# A helical minibinder against an ArsR-type protein

A phenylalanine stands out from one helix of the target, an HTH arsR-type domain-containing protein from an Acidobacteriota bacterium, and side chains of a 94-residue, three-helix minibinder gather around its ring. Beside it, a nonpolar surface edged with charged residues extends onto a second target helix.

Target sequence: MHENESTAHKVGSSLNAHQRAAAFPARERPTRVHNVRRKTTLKRPRPAGAAETAKAENRICEMQVRICKALANTTRLRMLDLLGKKAYTVSGLQAELGVPLANVSVQLATLRSAGVVVTEKKGRQVYCSLALPEVRQACHFIRQVLKAQVRKTQSLHI

Starting binder: SNDELRILISLAIQLYFIVIILRLLKREMKKGDGKDEKIDKAVVKILKKDLKKLKEMYAEYKAKKEDSDDEEMKEMEKAIEEAFKKIEKMFKEL

Predicted starting complex, target first:
């Protein structure tokens, strides 16, 4: 019971990360604001390696955003579930999803652009498969968070 | 046990994101898009620090957990341990 908030580290690293993730772009903003030759411009250069670290942190965030954007669509999540089981042709995906072919093509293009899916010709057909199967596993773990939250709500009422 | 499951889920999500990021980074380096080799190395350094922190969290979890026959938790522990090995191998390949 006390550990029902064990990850709560109250202030939580996730709250810090959320505010710090917003600060990453904001940090670049302060550099912009200081183009005015203010009192602080010449006094304090960044320590050696700090600029590289900040760029690397931003690059990690950009990669996360790319993957998260690829996941932020119900049709694409259903496609990832199917592709986790086997490769599919475009028409096979359409048959399982029950959506217009143009929609399947758009969603596949988005997943390919993110590097999540690849296509391969096998004979006369083009098959789609996961290039990053770990993305589906991450989705699975995210669903487990939601399931745990539902159980918590049910135990409060039931 | 719900708290233990939440710890495992958090570890798994973070570890699998490290794997995903490393695979994307490796692809970009192979395509010759690694024109910022210093930034690539800094990314790897950050991820190594993250892995170290996650290993410490897992060690604390293992030291404090109660023995259980919960198959879901055992499967998740196995997946986490496999992810640690995979990430260390990926670091050596970079």
């Amino acid at each position: 019971m006390h550990e029902n908030e064990s990850t709560a580290h109250k202030v939580g690293s996730s709250l810090n990360a959320h505010q710090r993730a917003a600060a990453f772009p904001a940090r670049e903003r302060p550099t912009r604001v200081h183009n005015v030759r203010r009192k602080t411009t010449l006094k304090r250069p960044r320590p050696a390696g700090a600029a590289e670290t900040a760029k690397a942190e931003n690059r990690i965030c950009e990669m996360q955003v790319r993957i998260c954007k690829a996941l932020a669509n119900t049709t694409r999540l259903r496609m990832l579930d199917l592709l986790g089981k086997k490769a599919y042709t475009v028409s096979g995906l359409q048959a399982e999803l029950g959506v217009p072919l143009a929609n399947v093509s758009v969603q596949l293009a988005t997943l390919r652009s993110a590097g999540v899916v690849v296509t391969e010709k096998k004979g006369r057909q083009v098959y789609c498969s996961l290039a990053l199967p770990e993305v589906r596993q991450a989705c699975h773990f995210i669903r487990q968070v939601l399931k745990a939250q539902v159980r918590k709500t049910q135990s409060l009422h039931i | 046990s719900n708290d233990e499951l939440r710890i495992l889920i958090s570890l798994a999500i973070q570890l699998y994101f490290i794997v995903i990021i490393l695979r994307l980074l490796k692809r970009e380096m192979k395509k010759g898009d690694g024109k910022d080799e210093k930034i690539d190395k800094a990314v790897v350094k950050i991820l190594k620090k993250d892995l170290k922190k996650l290993k410490e969290m897992y060690a604390e979890y293992k030291a404090k957990k109660e023995d259980s026959d919960d198959e879901e938790m055992k499967e998740m522990e196995k997946a986490i341990e496999e992810a640690f090995k995979k990430i260390e191998k990926m670091f050596k390949e970079l």

Every structure and every verdict on binding here is computed from a model, not measured.

The phenylalanine is the target's F141, met by binder residues A12, I13, Y16 and M76. Further along binder helix 1, F17, I20, I21 and L24 cover a patch that includes the target's M63, Q64, I67 and V135. Binder helix 2 follows the target from E52 to I60. Each round mutates the incumbent, the best binder so far, and is judged against it.

## The central patch and its charged border

Round 1 combines I21V, L25M, E28K and V43N, and the predicted result is a large loss of binding relative to the incumbent. Originally, the binder's I21 and L25 rest on target M63, E28 forms salt bridges with target R59 and R66, and V43 lies against target A56, R59 and I60. The variant cannot be placed reliably, so its contacts are unknown. A lysine facing arginines and a polar amide on a largely nonpolar surface are both plausible liabilities, but neither is tested alone.

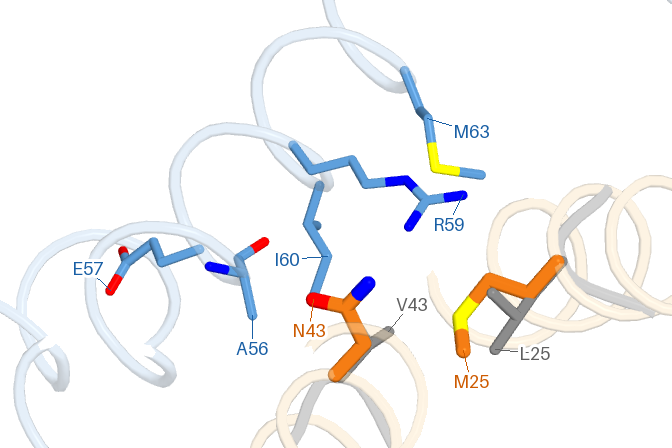
V43N and L25M near target A56, R59, I60 and M63, with old side chains gray, new ones orange and target residues blue. Each close-up shows one of several predicted models, with close polar atoms joined by dashes; the text counts only contacts that most of the models share.

Bearing R23M, L24I, I46V and L47M in round 2, the binder is predicted to bind less strongly. Methionine 23 still meets target L132 but lacks the arginine's salt bridge to target E134 and hydrogen bond to the A131 backbone. Binder position 24 loses target R66 and L132, position 46 loses target A56, and position 47 only grazes target I60. Lost polar bonds and a looser fit may both contribute.

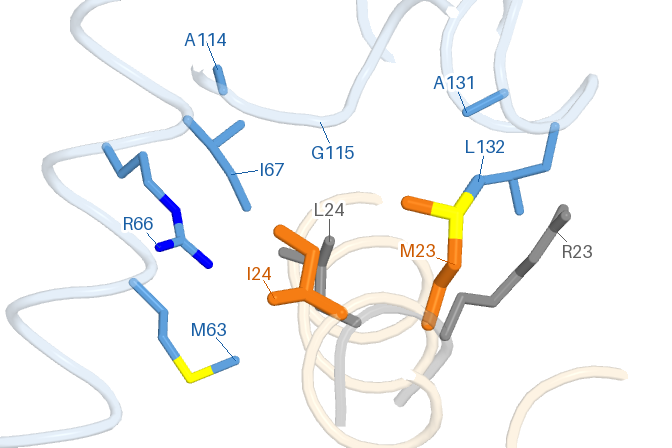
L24I and R23M beside target M63, R66, I67, A131 and L132.

In round 3, F17H, I20V, L25Q and I46V severely compromise predicted affinity. Histidine 17 hydrogen-bonds to target Q64 but gives up target C68. The shorter valines at 20 and 46 lose target E134 and A56 respectively, glutamine 25 scarcely reaches target M63, and the binder settles differently. The new hydrogen bond apparently cannot repay so much lost nonpolar bulk.

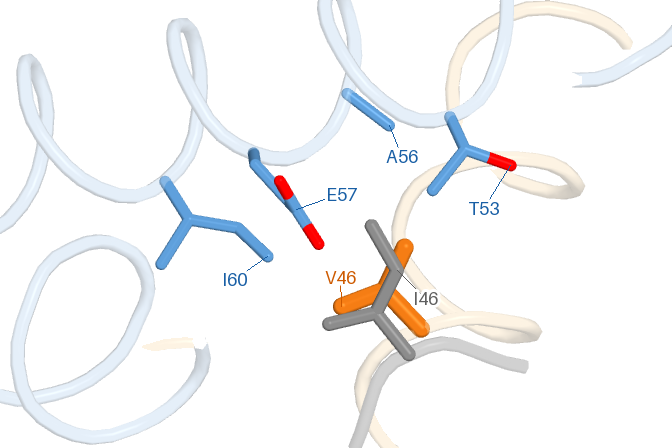
I46V against target T53, A56, E57 and I60.

## Helix 1 along the target's F141

Round 4 examines D3K, R6V, I9H and Y16H, and modelled binding is about level with the incumbent's. Valine 6 removes a positive charge near target K152, while lysine 3 finds no lasting partner. Histidine 9 reaches target F141 and V145 as well as Q144. Histidine 16 keeps the tyrosine's contacts with target E134, Q137 and F141, and adds a hydrogen bond to Q137. The extra contacts bring no net advantage, and the mutations are not kept.

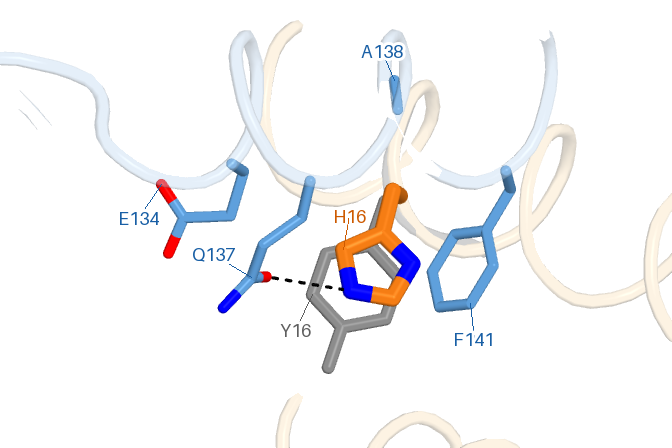
Y16H among target E134, Q137, A138 and F141.

With N2D in round 5, the binder is expected to bind with essentially unchanged strength. Neither asparagine nor aspartate holds a contact with the target from this tip of helix 1, so the added charge probably has little to act on.

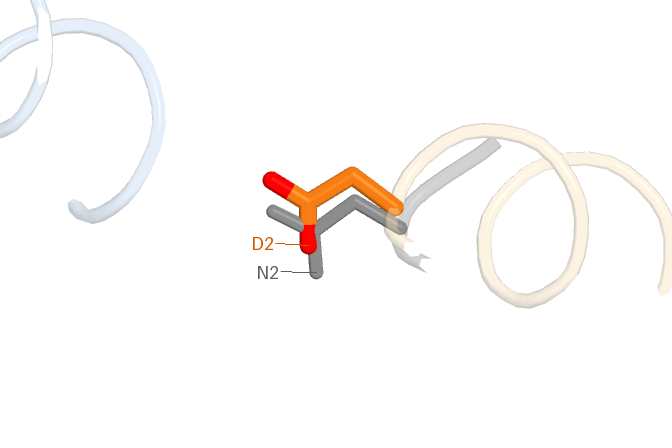
N2D, with no target residue near enough to be drawn.

The Y16M mutation of round 6 lowers predicted affinity. The tyrosine lies across target E134, Q137 and F141, whereas methionine merely brushes target L132 and C139. The binder moves, and its A12 and I13 also come away from F141. Since histidine is tolerated in round 4, a flat, rigid ring at position 16 may hold helix 1 in register better than a flexible chain.

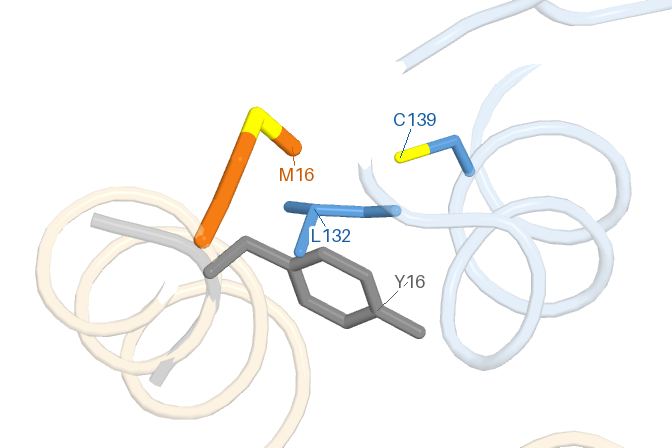
Y16M near target L132 and C139, with the old binder superimposed on the new pose.

## The target's loops and the edge from E52 to R66

Round 7 tests I9K, R27V, K38D and I39T, and computed binding falls far below the incumbent's. The binder's R27 hydrogen-bonds to the target backbone at G115 and A131 and leans on L132, all of which valine forfeits. Lysine 9 only skims target F141 and Q144. Aspartate 38 brings a negative charge against target E52, although threonine 39 gains hydrogen bonding to that residue. Losing the arginine's hold on the loops could explain why the binder is displaced, but the other mutations may share the blame.

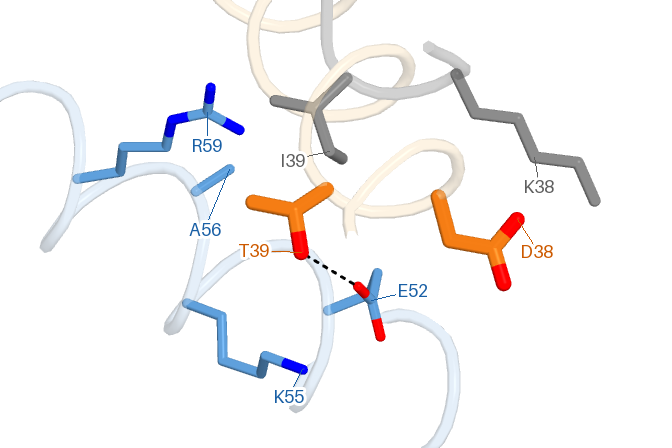
I39T and K38D beside target E52, K55, A56 and R59.

Carrying E28G in round 8, the binder is predicted to bind about as strongly as before. Glycine gives up the salt bridges to target R59 and R66, and binder L25 slips off target M63. Salt bridges at an interface's edge often yield little, because water solvates the separated charges well, and that may apply here. The starting design remains the incumbent.

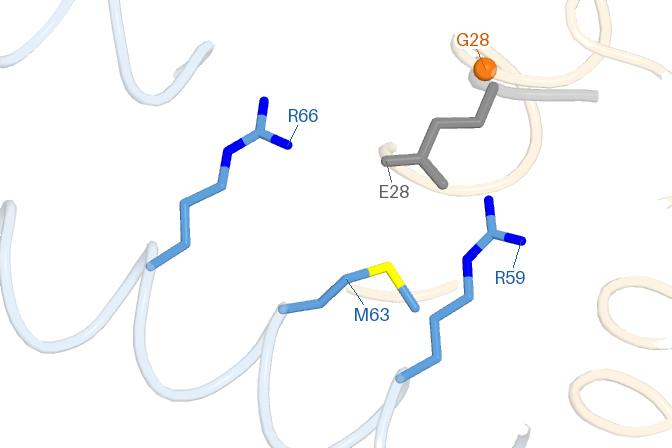
E28G opposite target R59, M63 and R66.

## The ends of the interface

In round 9, R6I boosts predicted affinity. The arginine sits close to target K152, positive against positive, whereas isoleucine rests on target A148. Nearby, binder D3 now forms a salt bridge with K152, and binder N2 hydrogen-bonds to the A148 backbone. Relief of repulsion together with a nonpolar fit is the likely cause. Valine in round 4 also removes the charge, but it hardly reaches A148 and comes with D3K, which rules out that salt bridge. R6I is carried forward.

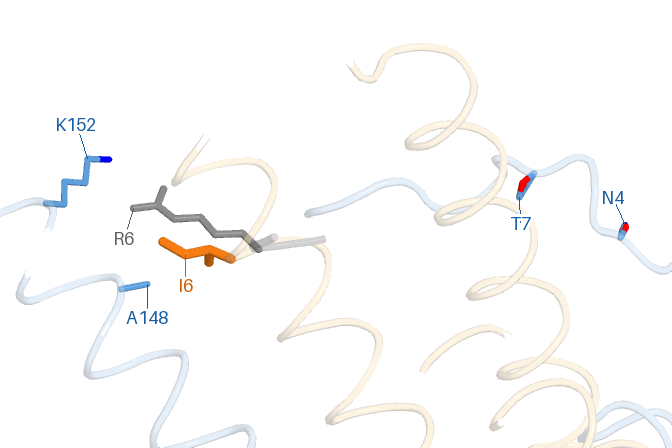
R6I near target N4, T7, A148 and K152.

Round 10 examines I9N, I39V, K64E and A79V, and the result is a predicted gain in binding over the incumbent. Valine 79 on binder helix 3 reaches target F141, which alanine does not. Position 9, which in the incumbent touches target F141, Q144 and V145, retains only Q144 as asparagine. Valine 39 keeps target E52, K55 and A56 and adds R59, while binder position 64 stays out of contact. Fresh nonpolar cover for F141 is an attractive explanation, though no mutation is isolated. All four pass into the new incumbent.

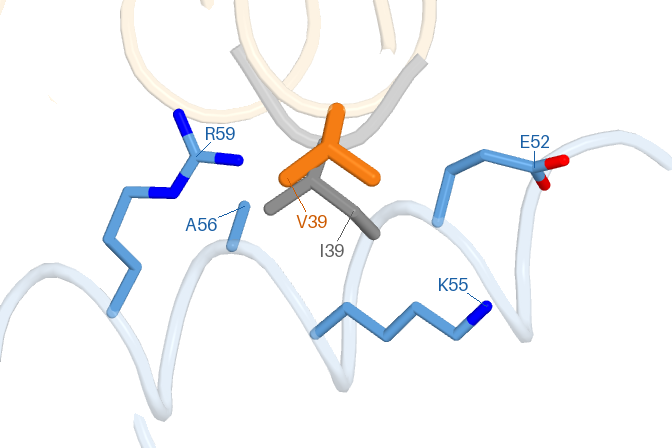
I39V beside target E52, K55, A56 and R59, with the old binder superimposed on the new pose.

Bearing N2V, A42L, K53V and M57Q in round 11, the binder shows about the same modelled affinity. Valine 2 settles against target A148 and K152, leucine 42 meets target E52 just as alanine does, and binder residues 53 and 57 hold no firm contact. Extra hydrophobic bulk at these margins seems to earn little, and the set is dropped.

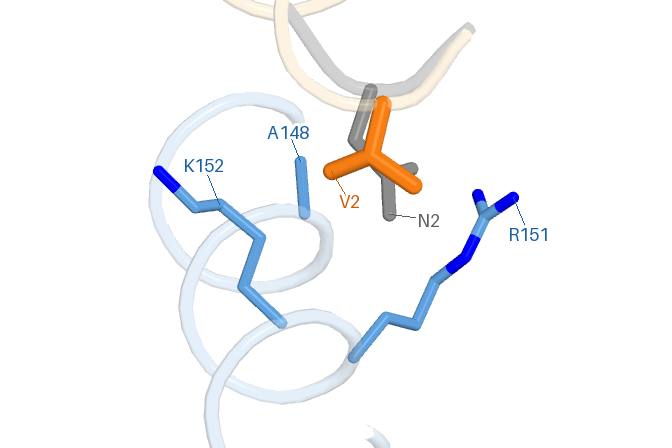
N2V near target A148, R151 and K152.

In round 12, I6L, L11D, Y16R and K49M compromise predicted affinity. The binder repositions, and leucine 6 meets target V145 in place of A148 and Q149. Arginine 16 keeps the tyrosine's partners, adding target A138 and a hydrogen bond to Q137, so the contacts alone do not explain the loss. Binder positions 11 and 49 do not engage the target, though aspartate, a poor helix former, might unsettle helix 1.

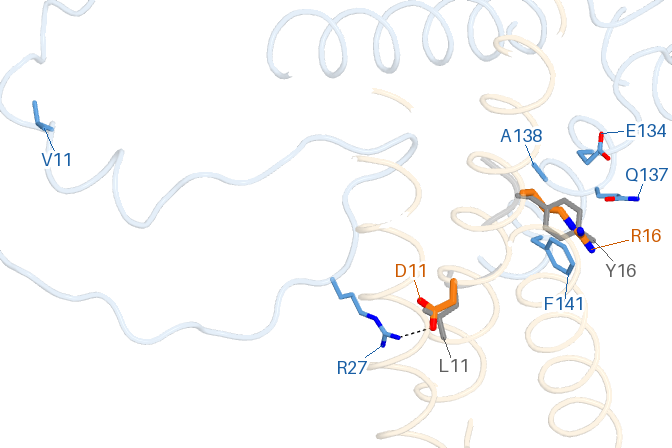
Y16R and L11D, with target V11, E134, Q137, A138 and F141.

## Helix 2 and its flank

Round 13 tests E60S, and predicted binding is on a par with the incumbent's. Neither side chain has a stable target partner. Contacts appear elsewhere, including a salt bridge from binder E28 to target R66, without improving the outcome.

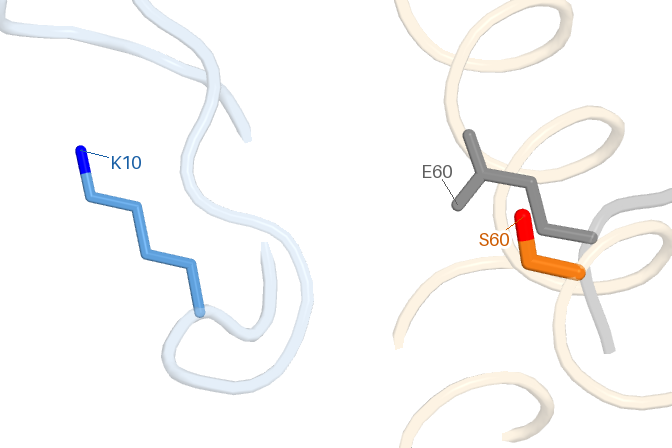
E60S and the target's K10.

With V39E in round 14, the binder is expected to hold the target about equally well. Glutamate forms a salt bridge with target R59 but abandons the valine's contacts with target E52, K55 and A56. The exchange appears to be even, and valine stays.

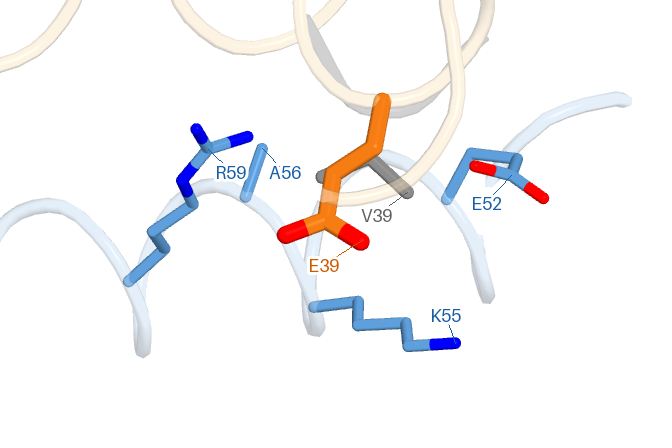
V39E facing target E52, K55, A56 and R59.

## Around the target's I142 and the periphery

The I13L mutation of round 15 spares predicted affinity. Leucine keeps target I142 and trades F141 for A138, suggesting that this nonpolar spot accepts either isomer. The incumbent retains isoleucine.

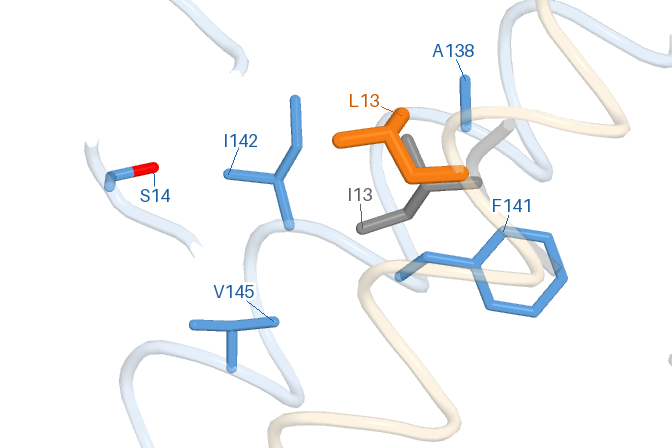
I13L among target A138, F141, I142 and V145.

Round 16 examines E60L, and the computed result is parity in binding. Like glutamate and serine, leucine makes no lasting contact with the target, which probably explains why charged, polar and nonpolar side chains fare alike here.

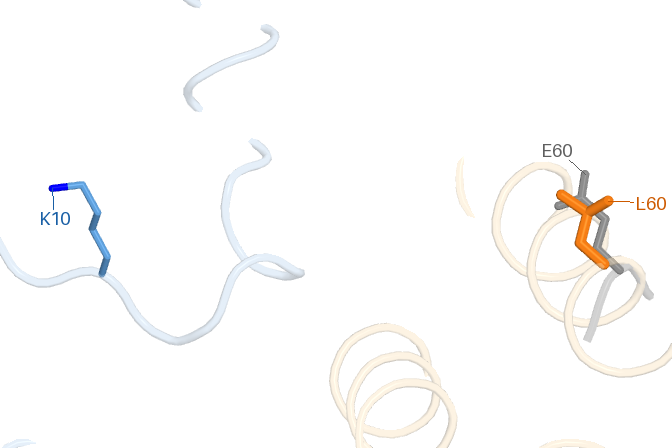
E60L and the target's K10.

Bearing R23Q, D40E, A42V and E72R in round 17, the binder is predicted to bind with little change in strength. Glutamine 23 keeps target L132 but loses the polar bonds to A131 and E134. Glutamate 40 loses the salt bridge to target R59, and arginine 72 approaches the like-charged target R151. Against these costs, valine 42 extends from target E52 onto T53 and A56. The effects may cancel or may each be small, and the incumbent stands.

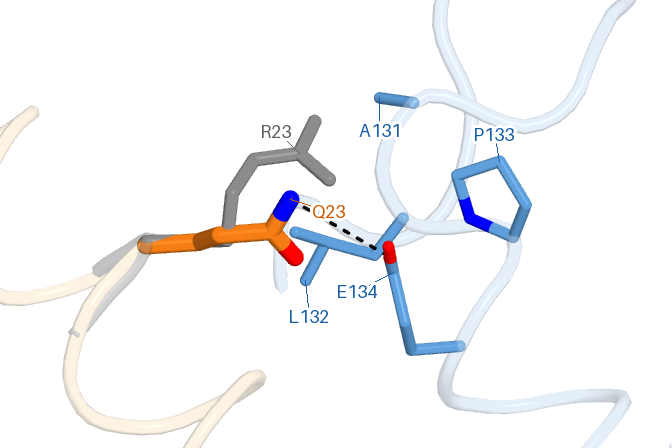
R23Q beside target A131, L132, P133 and E134.

## The interface as a whole

The best design overall is that of round 10, which carries R6I, I9N, I39V, K64E and A79V. Its interface is modelled with confidence, and it is predicted to bind better than the starting design.

Final binder: SNDELIILNSLAIQLYFIVIILRLLKREMKKGDGKDEKVDKAVVKILKKDLKKLKEMYAEYKAEKEDSDDEEMKEMEKVIEEAFKKIEKMFKEL

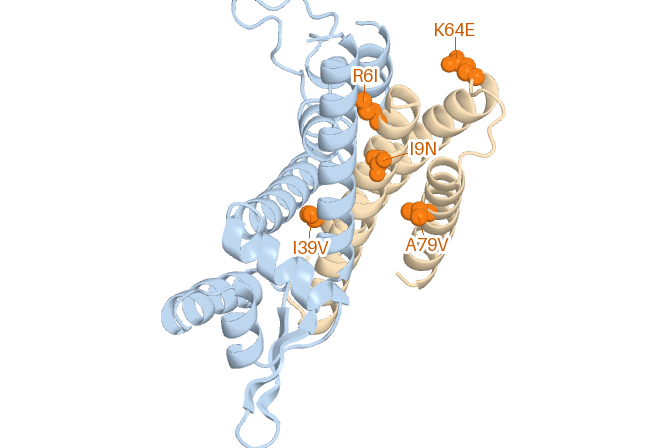
The final complex, with the target pale blue, the binder pale orange and the side chains that differ from the start as orange spheres.

The predictions favor a binder that surrounds the target's F141 with nonpolar side chains: A12, isoleucine or leucine at 13, M76, possibly V79, and an aromatic ring at 16. The clearest single gain is isoleucine at 6, against target A148, with binder D3 free to pair with target K152. The favored designs also keep hydrophobic residues at 17, 20, 21 and 24 over the patch around target M63 and I67, others at 43 and 46 over target A56 and I60, and an arginine at 27 reaching the target's loop backbone. The evidence for these last positions comes only from grouped mutations.

Binder positions 2, 39, 42 and 60 accept varied side chains, and the salt bridges of binder E28 appear dispensable. The predictions discourage a positive charge beside target K152, methionine in place of the ring at 16, and combinations that shrink the central hydrophobic side chains or make them polar.